Student: How does an antibody grip a site where greasy side chains, charged groups and strand backbone lie side by side? The target is a universal stress protein from Enterobacterales: MYNKILVPIDITEKSLAHLVMAHIQYLAEYEKAHIHFLAIIPTVPFYTTMGFGFAEKADSEQENVTKQLAEIIKEFNIPNDKYSAQVLMGTPRDEILRVAEEISADLIVIGSRRPGMSTYFLGSTASMVIQNSKISVLTVR

The starting antibody Fv is: VH: QVQLVQSGAEVKKPGASVKVSCKAFGYIISEHNTHWVRQAPGQGLEWVGWIFPDGIIYNYAQKFQGRVTMTRDTSISTAYMELSRLRSDDTAVYYCARESSETHAFDIWGQGTMVTVSS VL: DIQMTQSPSSVSASVGDRVTIACRASESYNDLLNWYQQRPGKAPQLLIYAVSSLHSGVPSRFSGSGSGTDFTLTINSLQPEDFATYYCQQEFFVWFTFGGGTKLEIK

Backbone model:
């Protein structure tokens, strides 16, 4: 059914990754799909406000962000030959759509529920991806 | 002795692809980021991208997105950069470089691979 | 994106002179500011990391300083082997940016 699946990861909202985890594990194992994880880091003011732990100017933010992504991906417990992963800076909606086209993805899987909100909340990134995507989008609540 | 040894010069036509290899000696490539940097004749250094120690997570400079692929093979201690849909302004020396896990600077550089793109 | 501006783009100097090369970042970010030396026809080599720390084997006549957006490389008592091009470089999250380079030529 699906061959190349794009999975956006927000390292500041790990609960969204957990929402999609079982779906991605199933797609990788039983549909033999390739999973492309994508972490998009917003502009400097955004990540500073969110408190990513970049407290010291001498610390490598690249290493810190990439290690956090690697830790999240490990939780998916997917064989190394079934996934790829990329980190980028940019606007999440724009980069998700651009990467989906670049890798010829046939599905985008997005977690759409935030902790403490109703099951019908749809974040602005997910909403804009759905509205503008040329391919199927699966939202998991 | 720690060093990076790159594949030889390449001459390509516009529209072709090139794959440059970078073999590591004296260290374990899975313990370091590997970077690619290019330098057009008479010009400065331009960062192309990197591949993370796991060999899976990567990041490319925006101008190369969709045209570059970085991979590695730990069994032969070799990193690769492939650049597709070549144009004349891709003519450059391409360097691989090791990122120090302690300082995050590029402490070991390959000798460079000249890629010439001409009709 | 962070942009790195080096000045001057070239400088002529004599053996024994003191030379200062400036590097300015378009935004204040972190102190992972590095300096590289590239001799003609050779690959770059690391000189200084984290603004002011000398890489192993680099002579003490090289020094780095600065913070925020303004950084300098100083070479005291130039030697013949110091005539090269110098690049600053900074990490900005998951991107890496080089300055345009400063060519140091023998007068």
């Amino acid at each position: 059914m699906y061959n190349k699946i794009l999975v956006p990861i927000d390292i500041t909202e790990k609960s969204l990754a957990h929402l999609v985890m079982a779906h991605i594990q199933y797609l990788a194992e039983y549909e033999k799909a390739h999973i492309h994880f994508l972490a998009i880091i917003p502009t400097v003011p955004f990540y500073t406000t969110m408190g990513f732990g970049f407290a010291e100017k001498a610390d490598s933010e690249q290493e810190n962000v990439t290690k956090q992504l690697a830790e999240i991906i490990k939780e998916f417990n997917i064989p190394n030959d079934k996934y790829s992963a990329q980190v980028l800076m940019g606007t999440p909606r724009d980069e998700i759509l651009r990467v989906a086209e670049e890798i010829s993805a046939d599905l985008i899987v997005i977690g759409s529920r935030r902790p403490g909100m109703s099951t019908y909340f749809l974040g602005s990134t997910a909403s804009m991806v759905i509205q503008n995507s040329k391919i199927s989008v699966l939202t998991v609540r | 002795q720690v060093q990076l040894v790159q594949s030889g010069a390449e001459v390509k036509k516009p529209g072709a692809s090139v794959k440059v290899s970078c073999k590591a000696f004296g260290y374990i490539i899975s313990e370091h980021n590997t970077h690619w940097v290019r330098q057009a004749p008479g010009q400065g250094l331009e960062w192309v991208g990197w591949i993370f120690p796991d060999g899976i997570i990567y990041n490319y400079a925006q101008k190369f997105q969709g045209r570059v692929t970085m991979t590695r093979d730990t069994s032969i201690s070799t990193a690769y950069m492939e650049l597709s849909r070549l144009r004349s302004d891709d003519t450059a020396v391409y360097y691989c470089a090791r990122e120090s896990s302690e300082t995050h600077a590029f402490d070991i550089w390959g000798q460079g691979t000249m890629v010439t793109v001409s009709s | 994106d962070i942009q790195m501006t080096q000045s001057p783009s070239s400088v002529s100097a004599s053996v024994g002179d003191r030379v200062t090369i400036a590097c300015r970042a378009s935004e204040s970010y972190n102190d992972l500011l590095n300096w590289y030396q590239q001799r003609p026809g050779k690959a770059p080599q690391l000189l200084i990391y984290a603004v002011s720390s000398l890489h192993s084997g680099v002579p003490s006549r090289f020094s780095g300083s600065g913070s925020g957006t303004d950084f300098t490389l100083t070479i005291n008592s130039l030697q013949p082997e110091d005539f090269a091009t110098y690049y600053c470089q900074q990490e900005f999250f998951v991107w890496f940016t080089f300055g345009g380079g400063t060519k140091l030529e023998i007068k």

Tutor: It has to cover nonpolar surface without leaving buried polar groups short of partners. All structures and binding outcomes here come from a prediction model, not from measurement. Numbering is sequential along each chain; binder residues carry VH or VL, and the rest are the target's.

Student: What does VH N33F in CDR-H1 do?

Tutor: It scores far above the start and is carried forward. Asparagine only grazes target Q62, whereas phenylalanine lies against Q62, E63 and T66. The ring probably covers helix surface that the small amide leaves open. Nearby, VH E99 gains a hydrogen bond to Q62, while VH H104 loses one to E63.

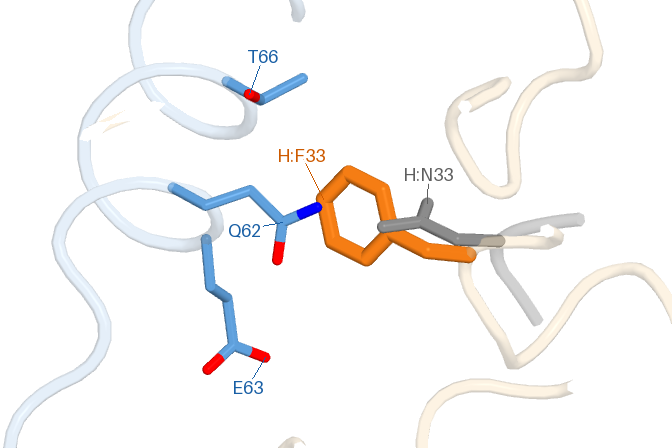
VH N33F beside target Q62, E63 and T66, with the old side chain gray, the new one orange and target residues blue. Each close-up shows one of several predicted models, with close polar atoms joined by dashes; a bond that most other predictions lack is treated as absent in the text.

Student: And VL W95T in CDR-L3?

Tutor: That is expected to help, so it stays too. Both side chains touch target M89, and VL Y29 regains a contact with E61. Threonine may fit more easily than the bulky indole, though the contacts do not settle the reason.

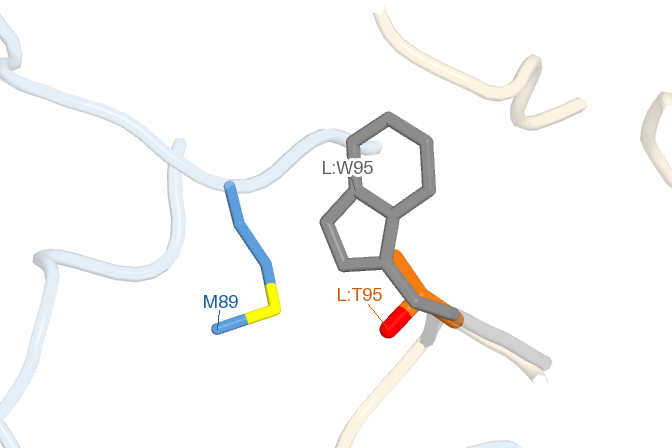
VL W95T beside target M89.

Student: What about VH I56G, VH H104G and VL F93Y together?

Tutor: This design ranks higher and becomes the best design so far. The glycines, in CDR-H2 and CDR-H3, give up packing against target N80, Y83 and S84, and against S60 and E63, respectively. Yet VH D54 gains a salt bridge to K74, VH G55 a backbone hydrogen bond to Y83, and VH I57 a contact with I73, perhaps because CDR-H2 settles differently. The tyrosine keeps Y47 and M89, trading V44, E61 and a backbone hydrogen bond with Q62 for I41, T43 and T48. No single substitution can take the credit.

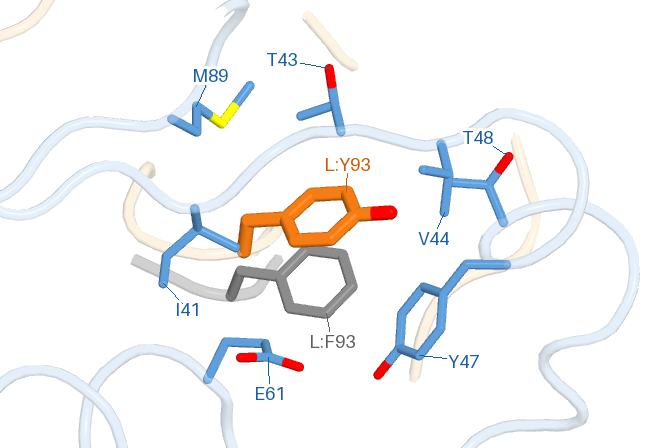
VL F93Y among target I41, T43, V44, Y47, T48, E61 and M89.

Student: How does VH I57M in CDR-H2 fare on that background?

Tutor: It ranks far lower, so isoleucine stays. Isoleucine spans target helix residues T66, L69, A70 and I73 and strand residues A85 and V87. Methionine loses I73 and V87, and the neighboring links to K74 and Y83 disappear. A flexible, unbranched chain seems to fill this groove poorly despite being hydrophobic.

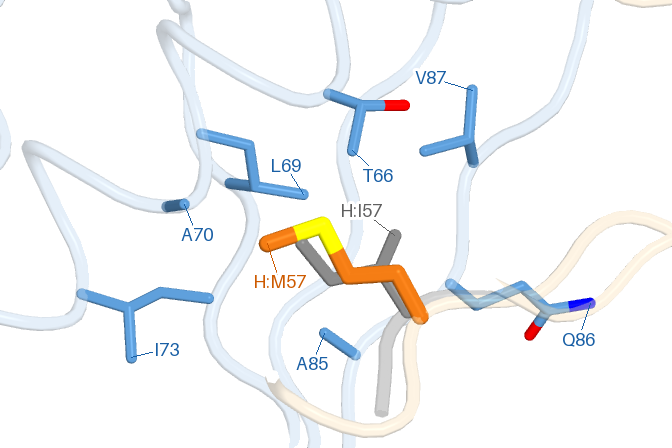
VH I57M among target T66, L69, A70, I73, A85, Q86 and V87.

Student: Suppose VL N30Q, VL F92N and VL T95D are combined?

Tutor: The result scores far below the best design so far. In CDR-L1, glutamine only brushes target F54, where asparagine packs. In CDR-L3, the new asparagine scarcely reaches M89, the aspartate has no stable contact, and the pose shifts. Polar and charged groups plausibly suit that methionine poorly, but the three effects cannot be separated.

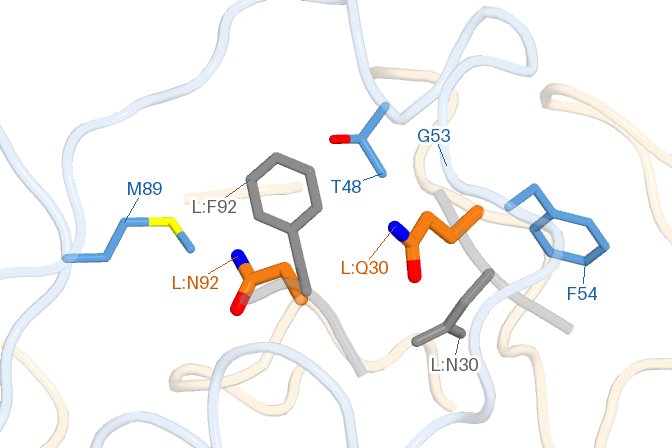
VL N30Q and VL F92N near target T48, G53, F54 and M89.

Student: What happens with VH I57V?

Tutor: It is expected to hurt, though less than methionine. Valine retains every partner except target I73. It presumably preserves the branched fit but, being one carbon smaller, falls short of the groove's end.

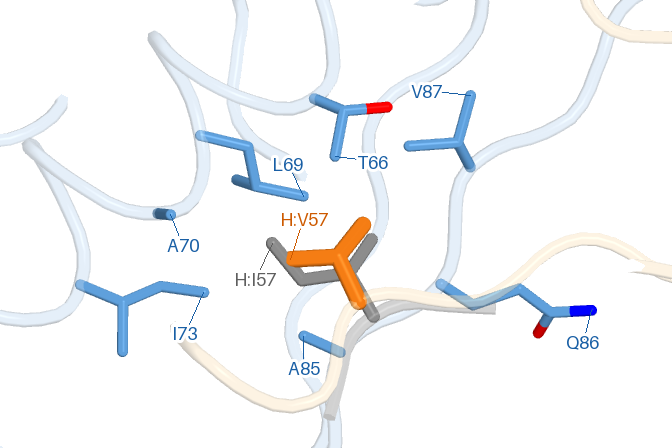
VH I57V among target T66, L69, A70, I73, A85, Q86 and V87.

Student: And next door, VH Y58V?

Tutor: That design ranks much lower. The backbone hydrogen bonds with target A85 and V87 survive, as does contact with Q86, but packing against H36 and A85 goes. This suggests that pairing with the strand is not enough without the ring lying across it.

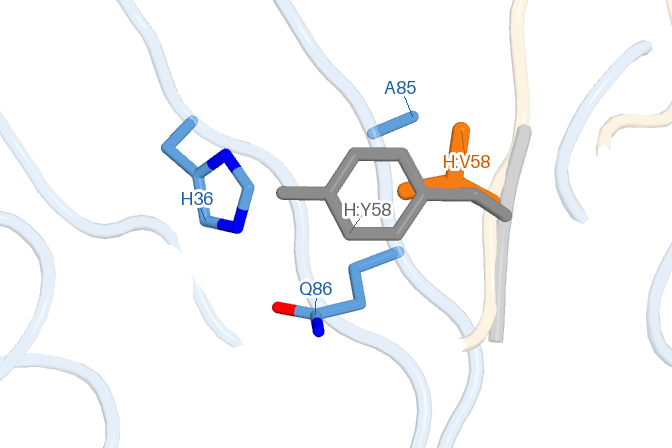
VH Y58V beside target H36, A85 and Q86.

Student: Where does VL V94Y in CDR-L3 land?

Tutor: Far below the best design so far. Valine nestles against target Q62, V87, L88 and M89. Tyrosine adds I41 and E61 but loses L88; the pose moves, and VH W50 and VH N59 both leave V87. The ring is probably too large, gaining contacts at its neighbors' expense.

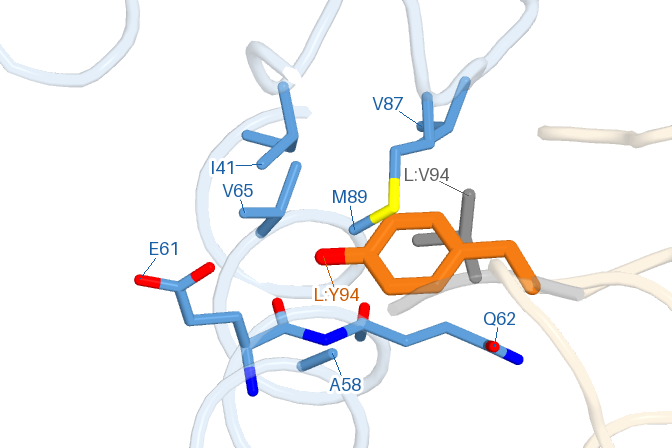
VL V94Y among target I41, A58, E61, Q62, V65, V87 and M89.

Student: What about VH W50Q in CDR-H2?

Tutor: It is expected to hurt greatly. Tryptophan covers target Q62, T66 and V87, bridging helix and strand. The glutamine design has no reliable predicted pose, so its contacts cannot be read, but losing that broad aromatic surface is a likely cause.

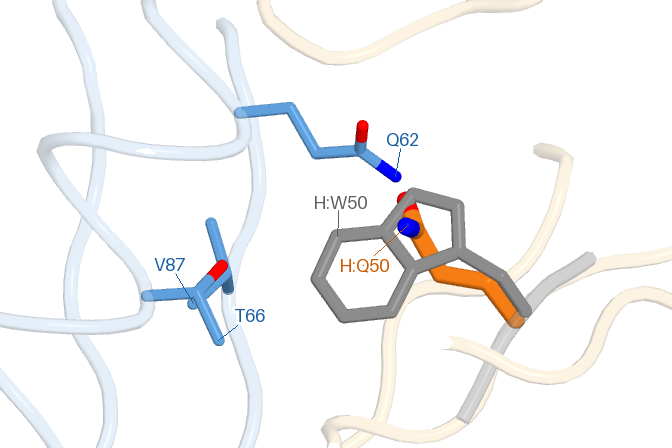
VH W50Q laid onto the earlier design's pose, with target Q62, T66 and V87.

Student: And VL S53T in CDR-L2?

Tutor: It ranks about level, and serine stays. Neither residue makes lasting contact with the target, so the extra methyl group apparently has little to act on.

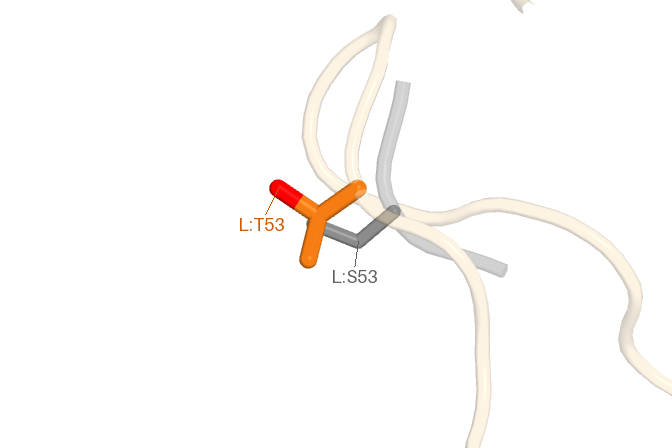
VL S53T, with no target residue close enough to draw.

Student: How does VL D31Q in CDR-L1 compare?

Tutor: It scores much the same and is not adopted. Glutamine adds contacts with target G53 and A55, while the hydrogen bond with F54 persists. That bond joins two backbones, which may explain why either side chain serves.

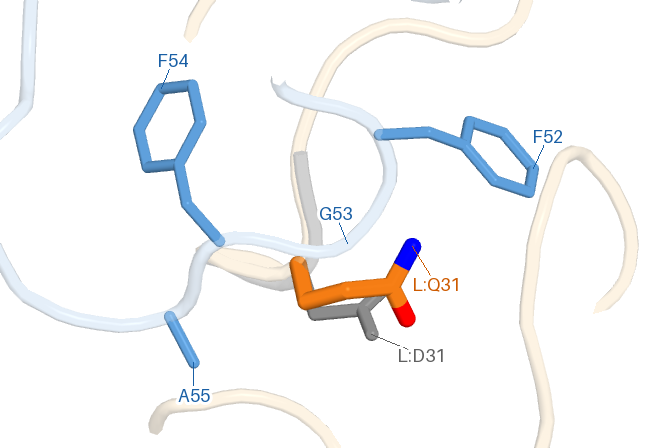
VL D31Q beside target F52, G53, F54 and A55.

Student: In the same loop, what does VL Y29V do?

Tutor: It scores far below the best design so far. Tyrosine only skims target G53 and E61, and valine holds no contact. The pose shifts, with loss of packing on F54 and salt bridges to K57. The ring might support the loop's shape, but its direct contacts do not explain so large a drop.

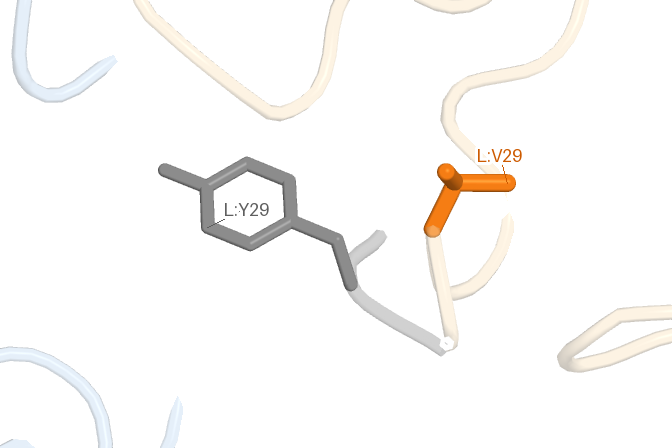
VL Y29V with the old binder laid onto the new pose and no target residue close enough to draw.

Student: What about VL F96K in CDR-L3?

Tutor: The ranking hardly moves, and phenylalanine is retained. The ring rests on target Q62, which lysine only just reaches. VH N59 exchanges packing on V87 for a hydrogen bond to its backbone, possibly offsetting the loss.

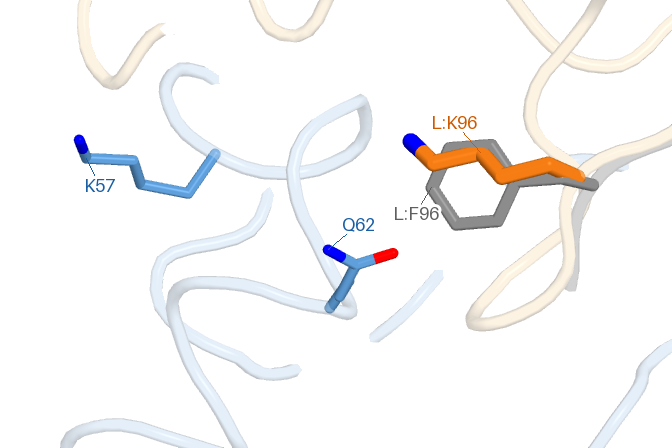
VL F96K near target K57 and Q62.

Student: And VH T103E in CDR-H3?

Tutor: It is expected to make little difference and is left out. Threonine lightly touches target K57; glutamate finds no steady partner despite that lysine's opposite charge. VH E99 and VL E91 lose their salt bridges to K57, while VL Y93 gains a backbone hydrogen bond with Q62 and VL V94 reaches I41. Those bridges therefore look replaceable.

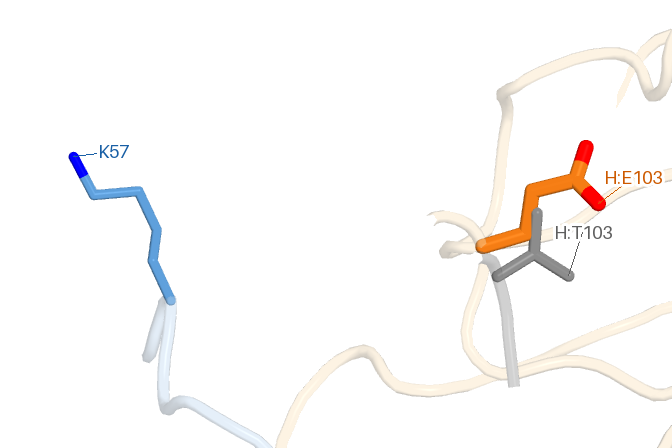
VH T103E near target K57.

Student: Which design ranks highest overall?

Tutor: The one carrying VH N33F, VH I56G, VH H104G, VL F93Y and VL W95T. It scores far above the start, with a confidently predicted interface: VH: QVQLVQSGAEVKKPGASVKVSCKAFGYIISEHFTHWVRQAPGQGLEWVGWIFPDGGIYNYAQKFQGRVTMTRDTSISTAYMELSRLRSDDTAVYYCARESSETGAFDIWGQGTMVTVSS VL: DIQMTQSPSSVSASVGDRVTIACRASESYNDLLNWYQQRPGKAPQLLIYAVSSLHSGVPSRFSGSGSGTDFTLTINSLQPEDFATYYCQQEFYVTFTFGGGTKLEIK

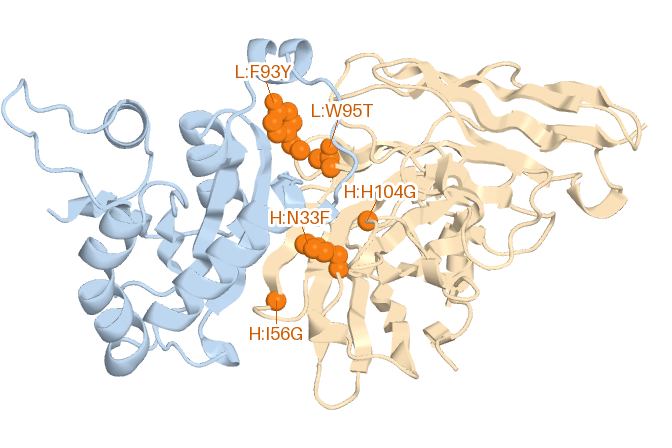
The whole final complex, with the target pale blue, the binder pale orange and side chains that differ from the start as orange spheres.

Student: So what does this target want from a binder?

Tutor: The predictions favor closely fitted nonpolar cover over its helix and strand. That means aromatics at VH 33 and VH 50 against Q62 and T66, isoleucine at VH 57 reaching I73, and tyrosine at VH 58 covering H36 while its backbone pairs with the strand. Around M89, they favor compact VL V94 and VL T95, alongside aromatics at VL 92 and VL 93 whose individual roles remain unresolved. VL Y29 is worth keeping despite its faint contact.

They disfavor shortening or unbranching VH I57, removing the rings at VH 50 or VH 58, crowding VL 94 and, less certainly, surrounding M89 with amide and acidic groups.